# Minibinder design against an mRNA interferase from Ignavibacteria

Target sequence: MSSSKIYPKQCEIWKINLDPTLGSEMKKTRPVIIISNSIVNKSSLRIVVPLTGYKPDDDQWDWKIKITPDNINGLTKDSVVDALNIRSVSLDRFQQKLGVISVDKLLEIQNAVTMIIEEI

Starting binder: MTLDEQIRLTDLKIAVVEGRIERIAGEIAYYTGESSARVVRQARARYDHAQDRLAELRAERAELEALR

Backbone model:
């Protein structure tokens, strides 16, 4: 079976476990988009942005990117990426691949991240 | 920090921001017609922000120079 080892890669959407490190809470899972590149992805970490439910107020922020369900992304409802929620996560948290986003959506997310960090 | 050091740091920041502006201008040219309107709008927002930052740095530089 080729599914015994996972290799989450850029553009993929995965369900991940975001539980606190303390173990008695109900386990929480959340879809994330992997944005880290192939160099980073050789490690045991991935840089991701979580997806949450879309709200119209999100449109006012240039660093929030709406993701609408389509044939390849596996989402069931309008969702949003907030670049401010970028984080590093361990491979141990990854549970299930849901789908992929397009290259154009990756570019929108990359630009959102750049926008919030690049000043000097 | 000494005045000369402040001027030198400000000049470095100006050079970095000027380089960023040139790269973003190239991105806008490339994305127009090739990518979504949102990608182009994002690049334009970054360009405009960098231009505003450059104006701030140039004003700071002029103030420091007047103190020399």
């Amino acid at each position: 079976m080729s599914s015994s080892k996972i290799y989450p890669k850029q553009c993929e959407i995965w369900k991940i476990n975001l539980d606190p490190t303390l173990g008695s809470e109900m386990k929480k899972t959340r879809p994330v988009i992997i944005i880290s590149n192939s160099i980073v992805n050789k490690s045991s970490l991935r840089i991701v942005v979580p997806l949450t439910g879309y709200k119209p107020d999100d449109d006012q922020w240039d660093w929030k990117i709406k993701i609408t369900p389509d044939n390849i992304n596996g989402l069931t409802k309008d969702s949003v990426v907030d670049a401010l929620n970028i984080r590093s996560v361990s491979l141990d948290r990854f549970q299930q691949k849901l789908g992929v986003i397009s290259v154009d959506k990756l570019l929108e997310i990359q630009n959102a991240v750049t926008m919030i960090i690049e000043e000097i | 920090m000494t005045l000369d050091e402040q001027i030198r740091l400000t000049d470095l920041k100006i050079a970095v921001v000027e380089g960023r502006i040139e790269r973003i201008a190239g991105e806008i040219a490339y994305y127009t017609g090739e990518s979504s309107a949102r990608v182009v709008r994002q690049a334009r927002a970054r360009y405009d922000h960098a231009q505003d930052r450059l104006a701030e740095l140039r004003a700071e530089r002029a103030e420091l120079e007047a103190l020399r």

All structures and outcomes here were computed, and none has been checked by experiment.

## Trial 1: V39F

For V39F, predicted binding was lower than for the starting design, the first baseline. V39, in the binder's second helix, had packed against target L107 and E108. With the larger phenylalanine, the binder could not be placed reliably, leaving no contacts to explain the loss. The baseline stayed.

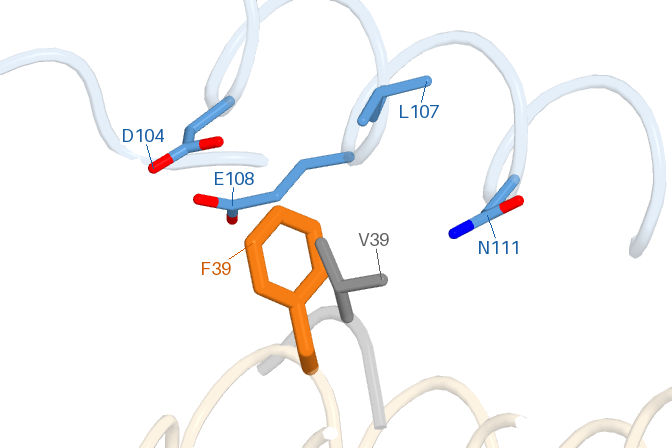
V39F near target L107, E108 and N111, with the old side chain in gray, the new one in orange and target residues in blue. The close-ups each come from a single predicted structure, whose polar contacts are dashed; the description keeps to bonds found in a majority of the models.

## Trial 2: R20T/R38K/A45G

Against the baseline, R20T/R38K/A45G roughly tied on predicted affinity. In the first helix, T20 lost arginine's salt bridge to target E118 and backbone hydrogen bond to target E119. In the second, K38 hydrogen-bonded to the target backbone at W61 and K64, rather than D62 and K64, and G45 gave up faint contacts with target D62 and M115. Gains and losses may have cancelled. Nothing was carried forward.

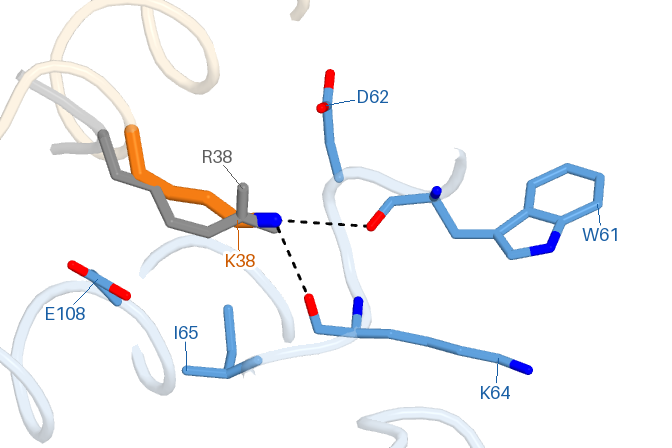
R38K near target W61, D62, K64, I65 and E108.

## Trial 3: Q42M/A45I/R46Q

With Q42M/A45I/R46Q, modelled binding deteriorated. All three positions lay in the second helix. Q42 had hydrogen-bonded to target N111 and the E108 backbone, which methionine's side chain could not reproduce. R46 had formed a salt bridge with target E118, which required its charge, while A45 had only grazed the target. No dependable pose emerged, and no single replacement could be blamed. The baseline remained.

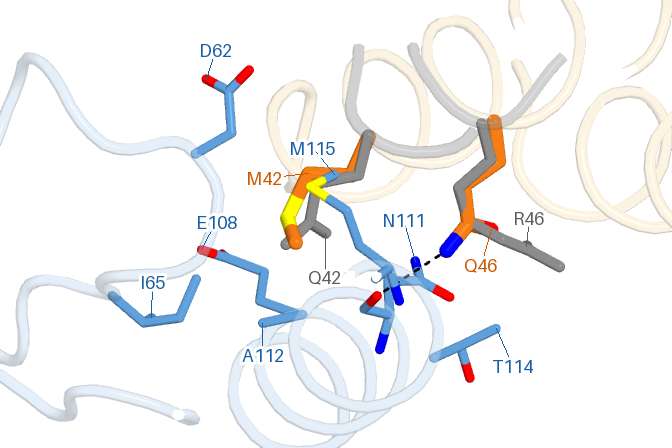
Q42M and R46Q near target E108, N111, T114 and M115.

## Trial 4: R38K

The R38K variant was predicted to engage the target far more strongly than the baseline did. As in trial 2, lysine hydrogen-bonded to the target backbone at W61 and K64 and packed against D62 and E108. Arginine's salt bridge to target E108 and packing on I65 were gone. A compact ammonium group probably fitted these backbone carbonyls better than a broad guanidinium. The result also suggested that R20T, A45G or both had masked the gain earlier. R38K became the baseline.

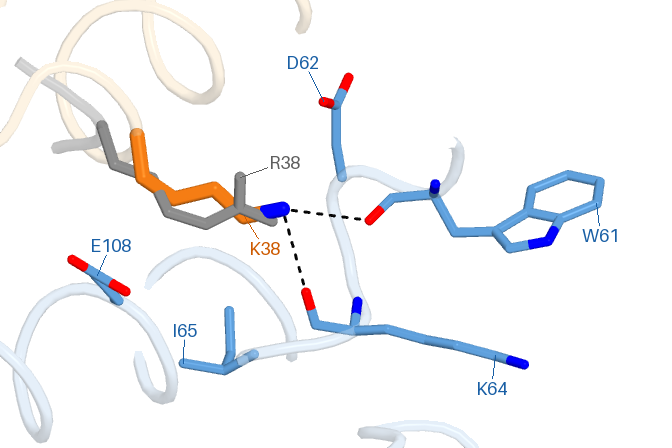
R38K beside target W61, D62, K64 and E108.

## Trial 5: K38S

Given K38S, the variant was expected to fall far short of the baseline in binding, and its position on the target was uncertain. Serine was uncharged and probably too short to reach the target backbone at W61 and K64, as lysine had. K38 was retained.

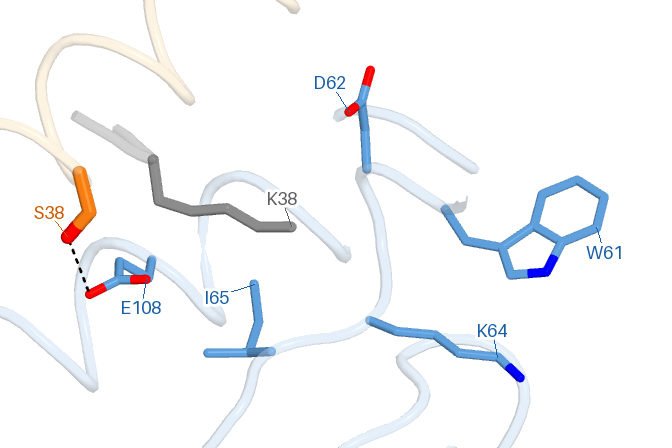
K38S near target W61, D62, K64 and E108.

## Trial 6: R20I

For R20I, computed binding was lower. Isoleucine only brushed target E118 and I120, losing the salt bridge to E118 and the hydrogen bond to the E119 backbone. Binder V17 gained packing on target I120, but that apparently could not replace a long cation at the target's acidic C-terminal end. R20 stayed.

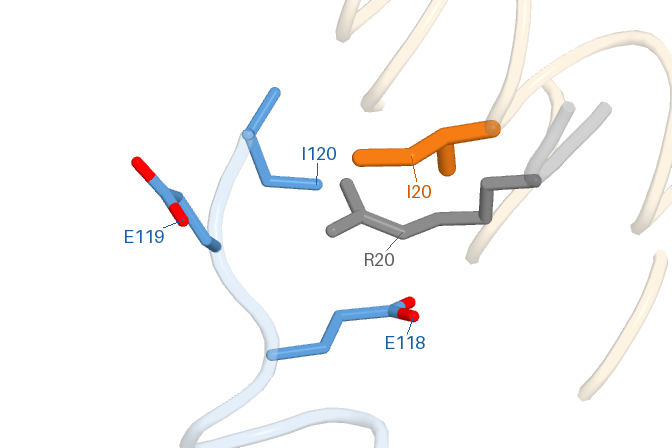
R20I near target E118, E119 and I120.

## Trial 7: K38I/R41W/R46Q

Against the baseline, K38I/R41W/R46Q lost heavily on predicted affinity and had no reliable pose. The replacements removed three positive charges from the second helix: K38 had bonded to the target backbone, R41 had lightly touched target D62, and R46 had paired with target E118. Losing them opposite an acidic surface plausibly hurt, though their shares were unresolved. The variant was dropped.

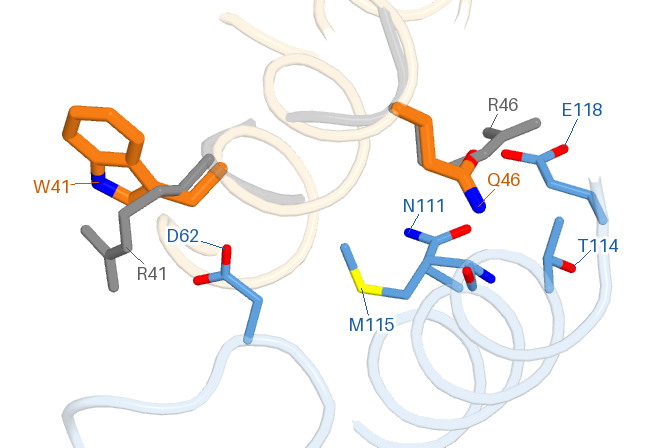
R46Q and R41W laid onto the earlier design's pose, near target D62, M115 and E118.

## Trial 8: K38M/V39R/R46M

With K38M/V39R/R46M, modelled binding deteriorated sharply. Methionine offered length at 38 and 46, but could neither donate K38's hydrogen bonds nor keep R46's salt bridge to target E118. V39R put a charge where valine had packed on target L107 and E108. Any of these could have contributed, and no trustworthy placement was found. The baseline held.

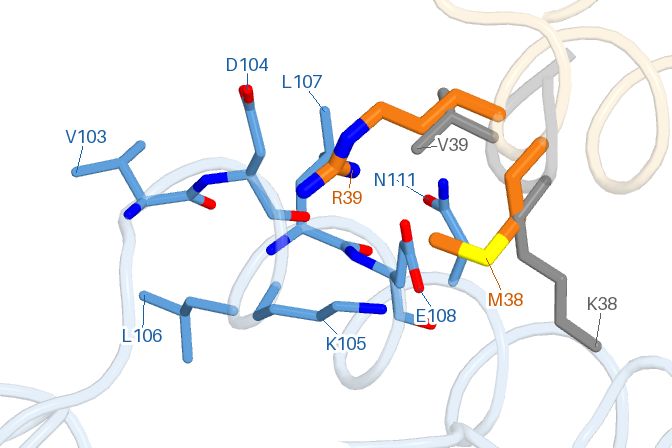
K38M and V39R laid onto the earlier design's pose, near target D104, L107 and E108.

## Trial 9: Y31L

The Y31L variant was predicted to engage the target less strongly than the baseline did. Y31, in the first helix, had packed against target L107, whereas leucine made no lasting contact. Hydrophobicity alone seemed insufficient without the ring's reach. Y31 was kept.

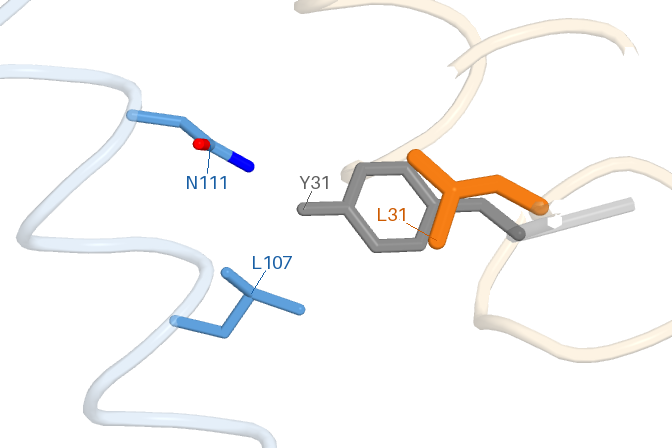
Y31L near target L107 and N111.

## Trial 10: K13F/S35T

Given K13F/S35T, the variant was expected to bind less well than the baseline. F13, in the first helix, packed on target I120 just as lysine had. In the binder's loop, T35 lost serine's faint touch on target L107. Binder V17 and K38 gained packing on target I120 and I65 respectively, while binder Y31 lost target L107 and V39 lost target E108. A small shift near the loop may have been responsible. Neither replacement was kept.

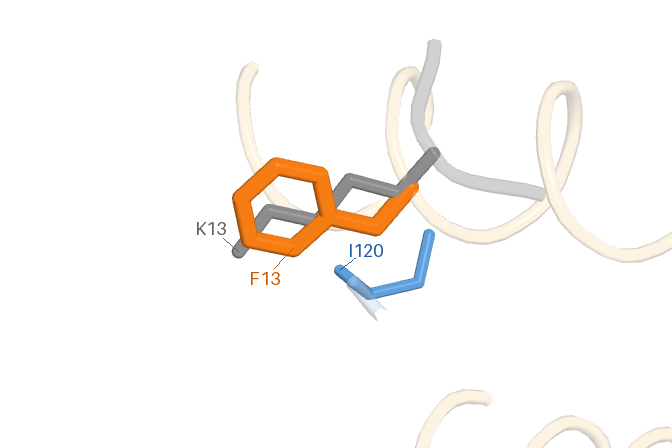
K13F beside target I120.

## Trial 11: S36W/R46E

For S36W/R46E, predicted binding was much lower, with no credible pose. S36, in the loop, had hydrogen-bonded to target E108, and tryptophan replaced its small hydroxyl with a bulky ring. R46E reversed the charge facing target E118, probably turning attraction into repulsion. The two effects could not be separated, and the baseline stood.

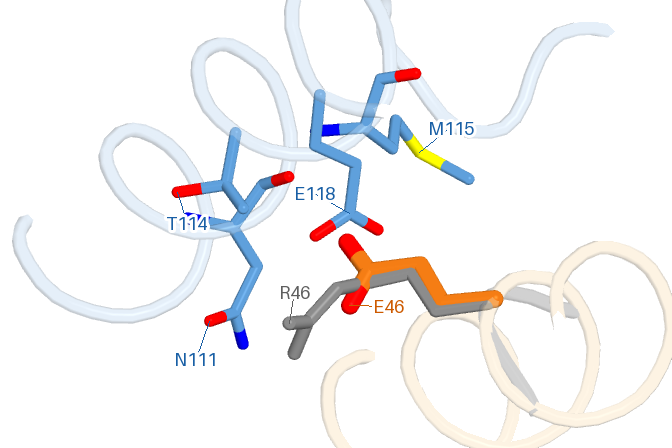
R46E laid onto the earlier design's pose, near target T114, M115 and E118.

## Trial 12: A43L

Against the baseline, A43L won on predicted affinity. A43, in the second helix, had made no steady contact, and leucine only grazed target N111. The hydrogen bond to N111 passed from binder Q42 to R46, while binder K13 and R20 lost packing on target I120 and E119 respectively. Leucine may have helped by repositioning its neighbours, though the contacts did not clearly explain the gain. A43L joined the baseline.

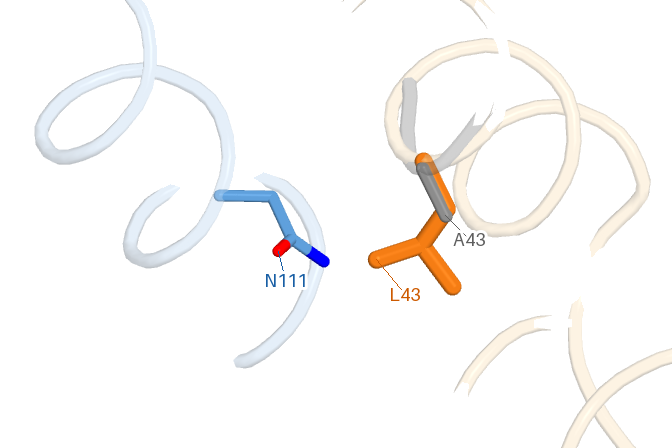
A43L beside target N111.

## Trial 13: V39Y

With V39Y, modelled binding remained about the same. Tyrosine kept valine's packing on target L107 and E108 and extended to N111, so a ring could fit here despite the V39F result. Binder Q42 gained packing on target M115, but binder Y31 lost target L107, perhaps an even trade. V39 stayed.

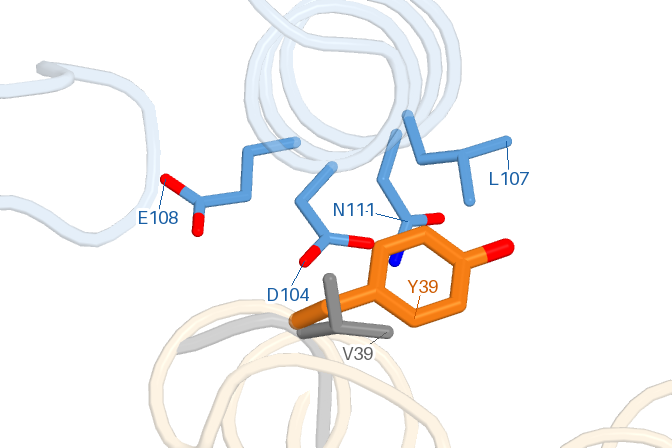
V39Y near target L107, E108 and N111.

## Trial 14: A15S/E34R/H49R

The A15S/E34R/H49R variant was predicted to engage the target more strongly than the baseline did. In the second helix, R49 formed a salt bridge with target E119, which histidine had only brushed. Positions 15, in the first helix, and 34, in the loop, had no steady contacts before or after. Binder K13 regained target I120, and binder E56 came close to the like-charged target E119. The salt bridge was a plausible cause, though untested alone, and E34R also made the binder more positive. All three entered the baseline.

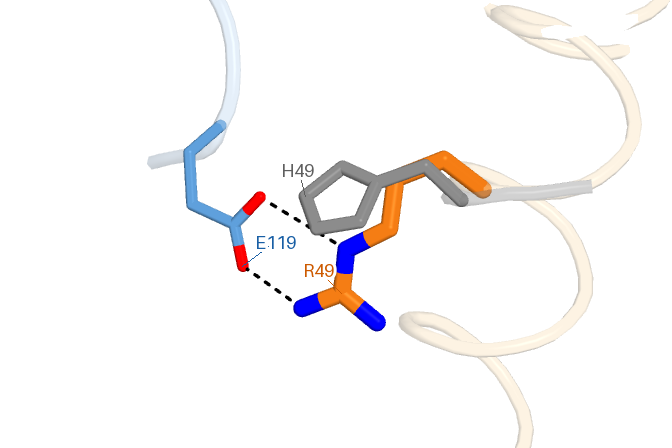
H49R beside target E119.

## Trial 15: V39Y

Given V39Y on this newer baseline, the variant was expected to fall short in binding. Tyrosine again added target N111 to the L107 and E108 contacts. Binder Q42 gained packing on target M115, and K38 a hydrogen bond to the target's D62 backbone. However, binder S35 lost its hydrogen bond to target D104, and R41 its salt bridge to target D62. The ring's cost seemed to depend on which neighbouring contacts it disturbed. V39 was retained.

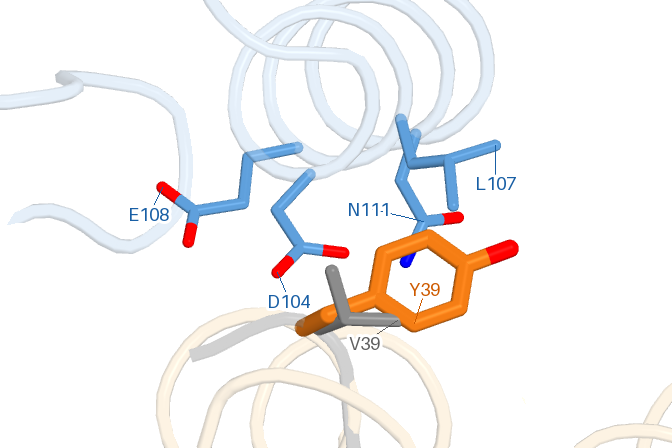
V39Y near target D104, L107, E108 and N111.

## Trial 16: G19A

For G19A, computed binding was essentially steady. Neither residue at this first-helix position made lasting contact with the target. Binder K13 lost packing on target I120 and R53 its salt bridge to target E119, with little apparent cost. Alanine generally favours helices, but brought no evident benefit and was not adopted.

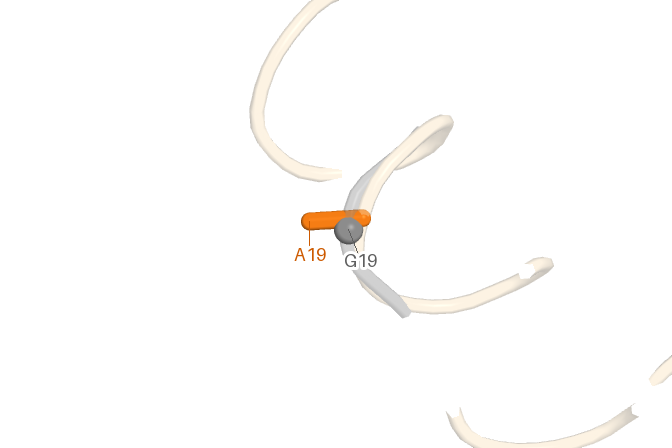
G19A, with no target residue close enough to be drawn.

## Trial 17: V17I/R41K

Against the baseline, V17I/R41K won on predicted affinity. V17, in the first helix, had packed on target I120, whereas isoleucine only skimmed E119 and I120. K41 preserved arginine's salt bridge to target D62. The same K13 and R53 contacts disappeared as in trial 16. The contacts did not account for the gain, and neither replacement could be credited alone. Both were kept.

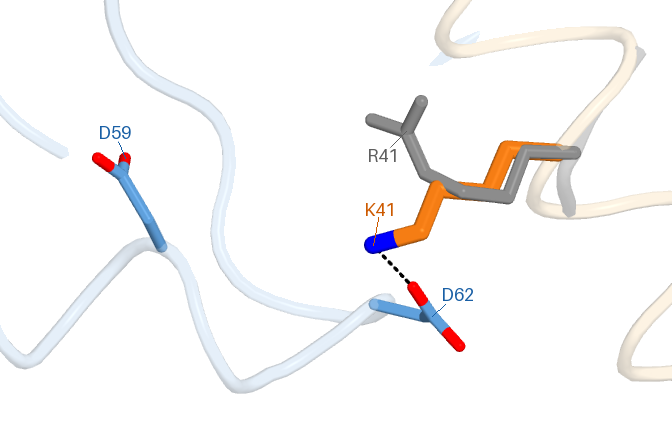
R41K near target D59 and D62.

## Final design

The best design carried A15S/V17I/E34R/R38K/R41K/A43L/H49R. It had a confidently modelled interface and was predicted to bind far better than the start.

Final binder: MTLDEQIRLTDLKISVIEGRIERIAGEIAYYTGRSSAKVVKQLRARYDRAQDRLAELRAERAELEALR

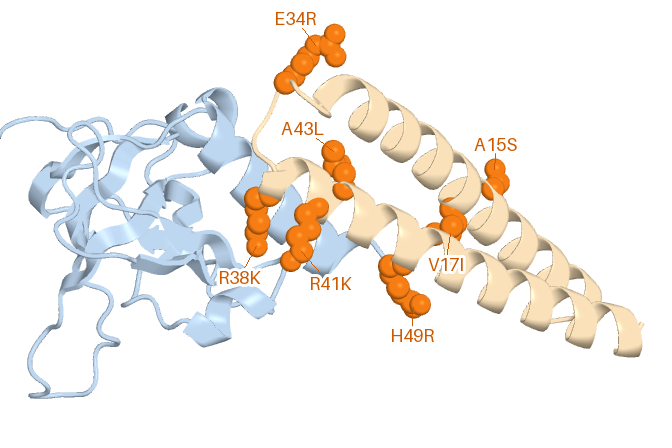
The final complex, with the target in pale blue, the binder in pale orange and side chains that differ from the start as orange spheres.

## What the predictions favoured

The predictions favoured well-placed positive side chains against this acidic surface. The clearest preference was lysine at binder position 38, reaching the target backbone at W61 and K64. Binder R20 and R46 paired with target E118, R49 with target E119, and K41 with target D62, although R49 and K41 were never tested alone.

Packing came from binder Y31 and V39 on target L107, and binder V16 on target I120, while leucine was preferred to alanine at binder position 43. Polar binder residues completed the interface: Q42 bonded to the target backbone at D62 and E108, and S35 and S36 to target D104 and E108 respectively.

The predictions argued against serine at binder position 38, isoleucine at 20 and leucine at 31, and aromatic rings at 39 at best tied with valine. Every variant that removed R46 also fared worse, though always alongside other replacements.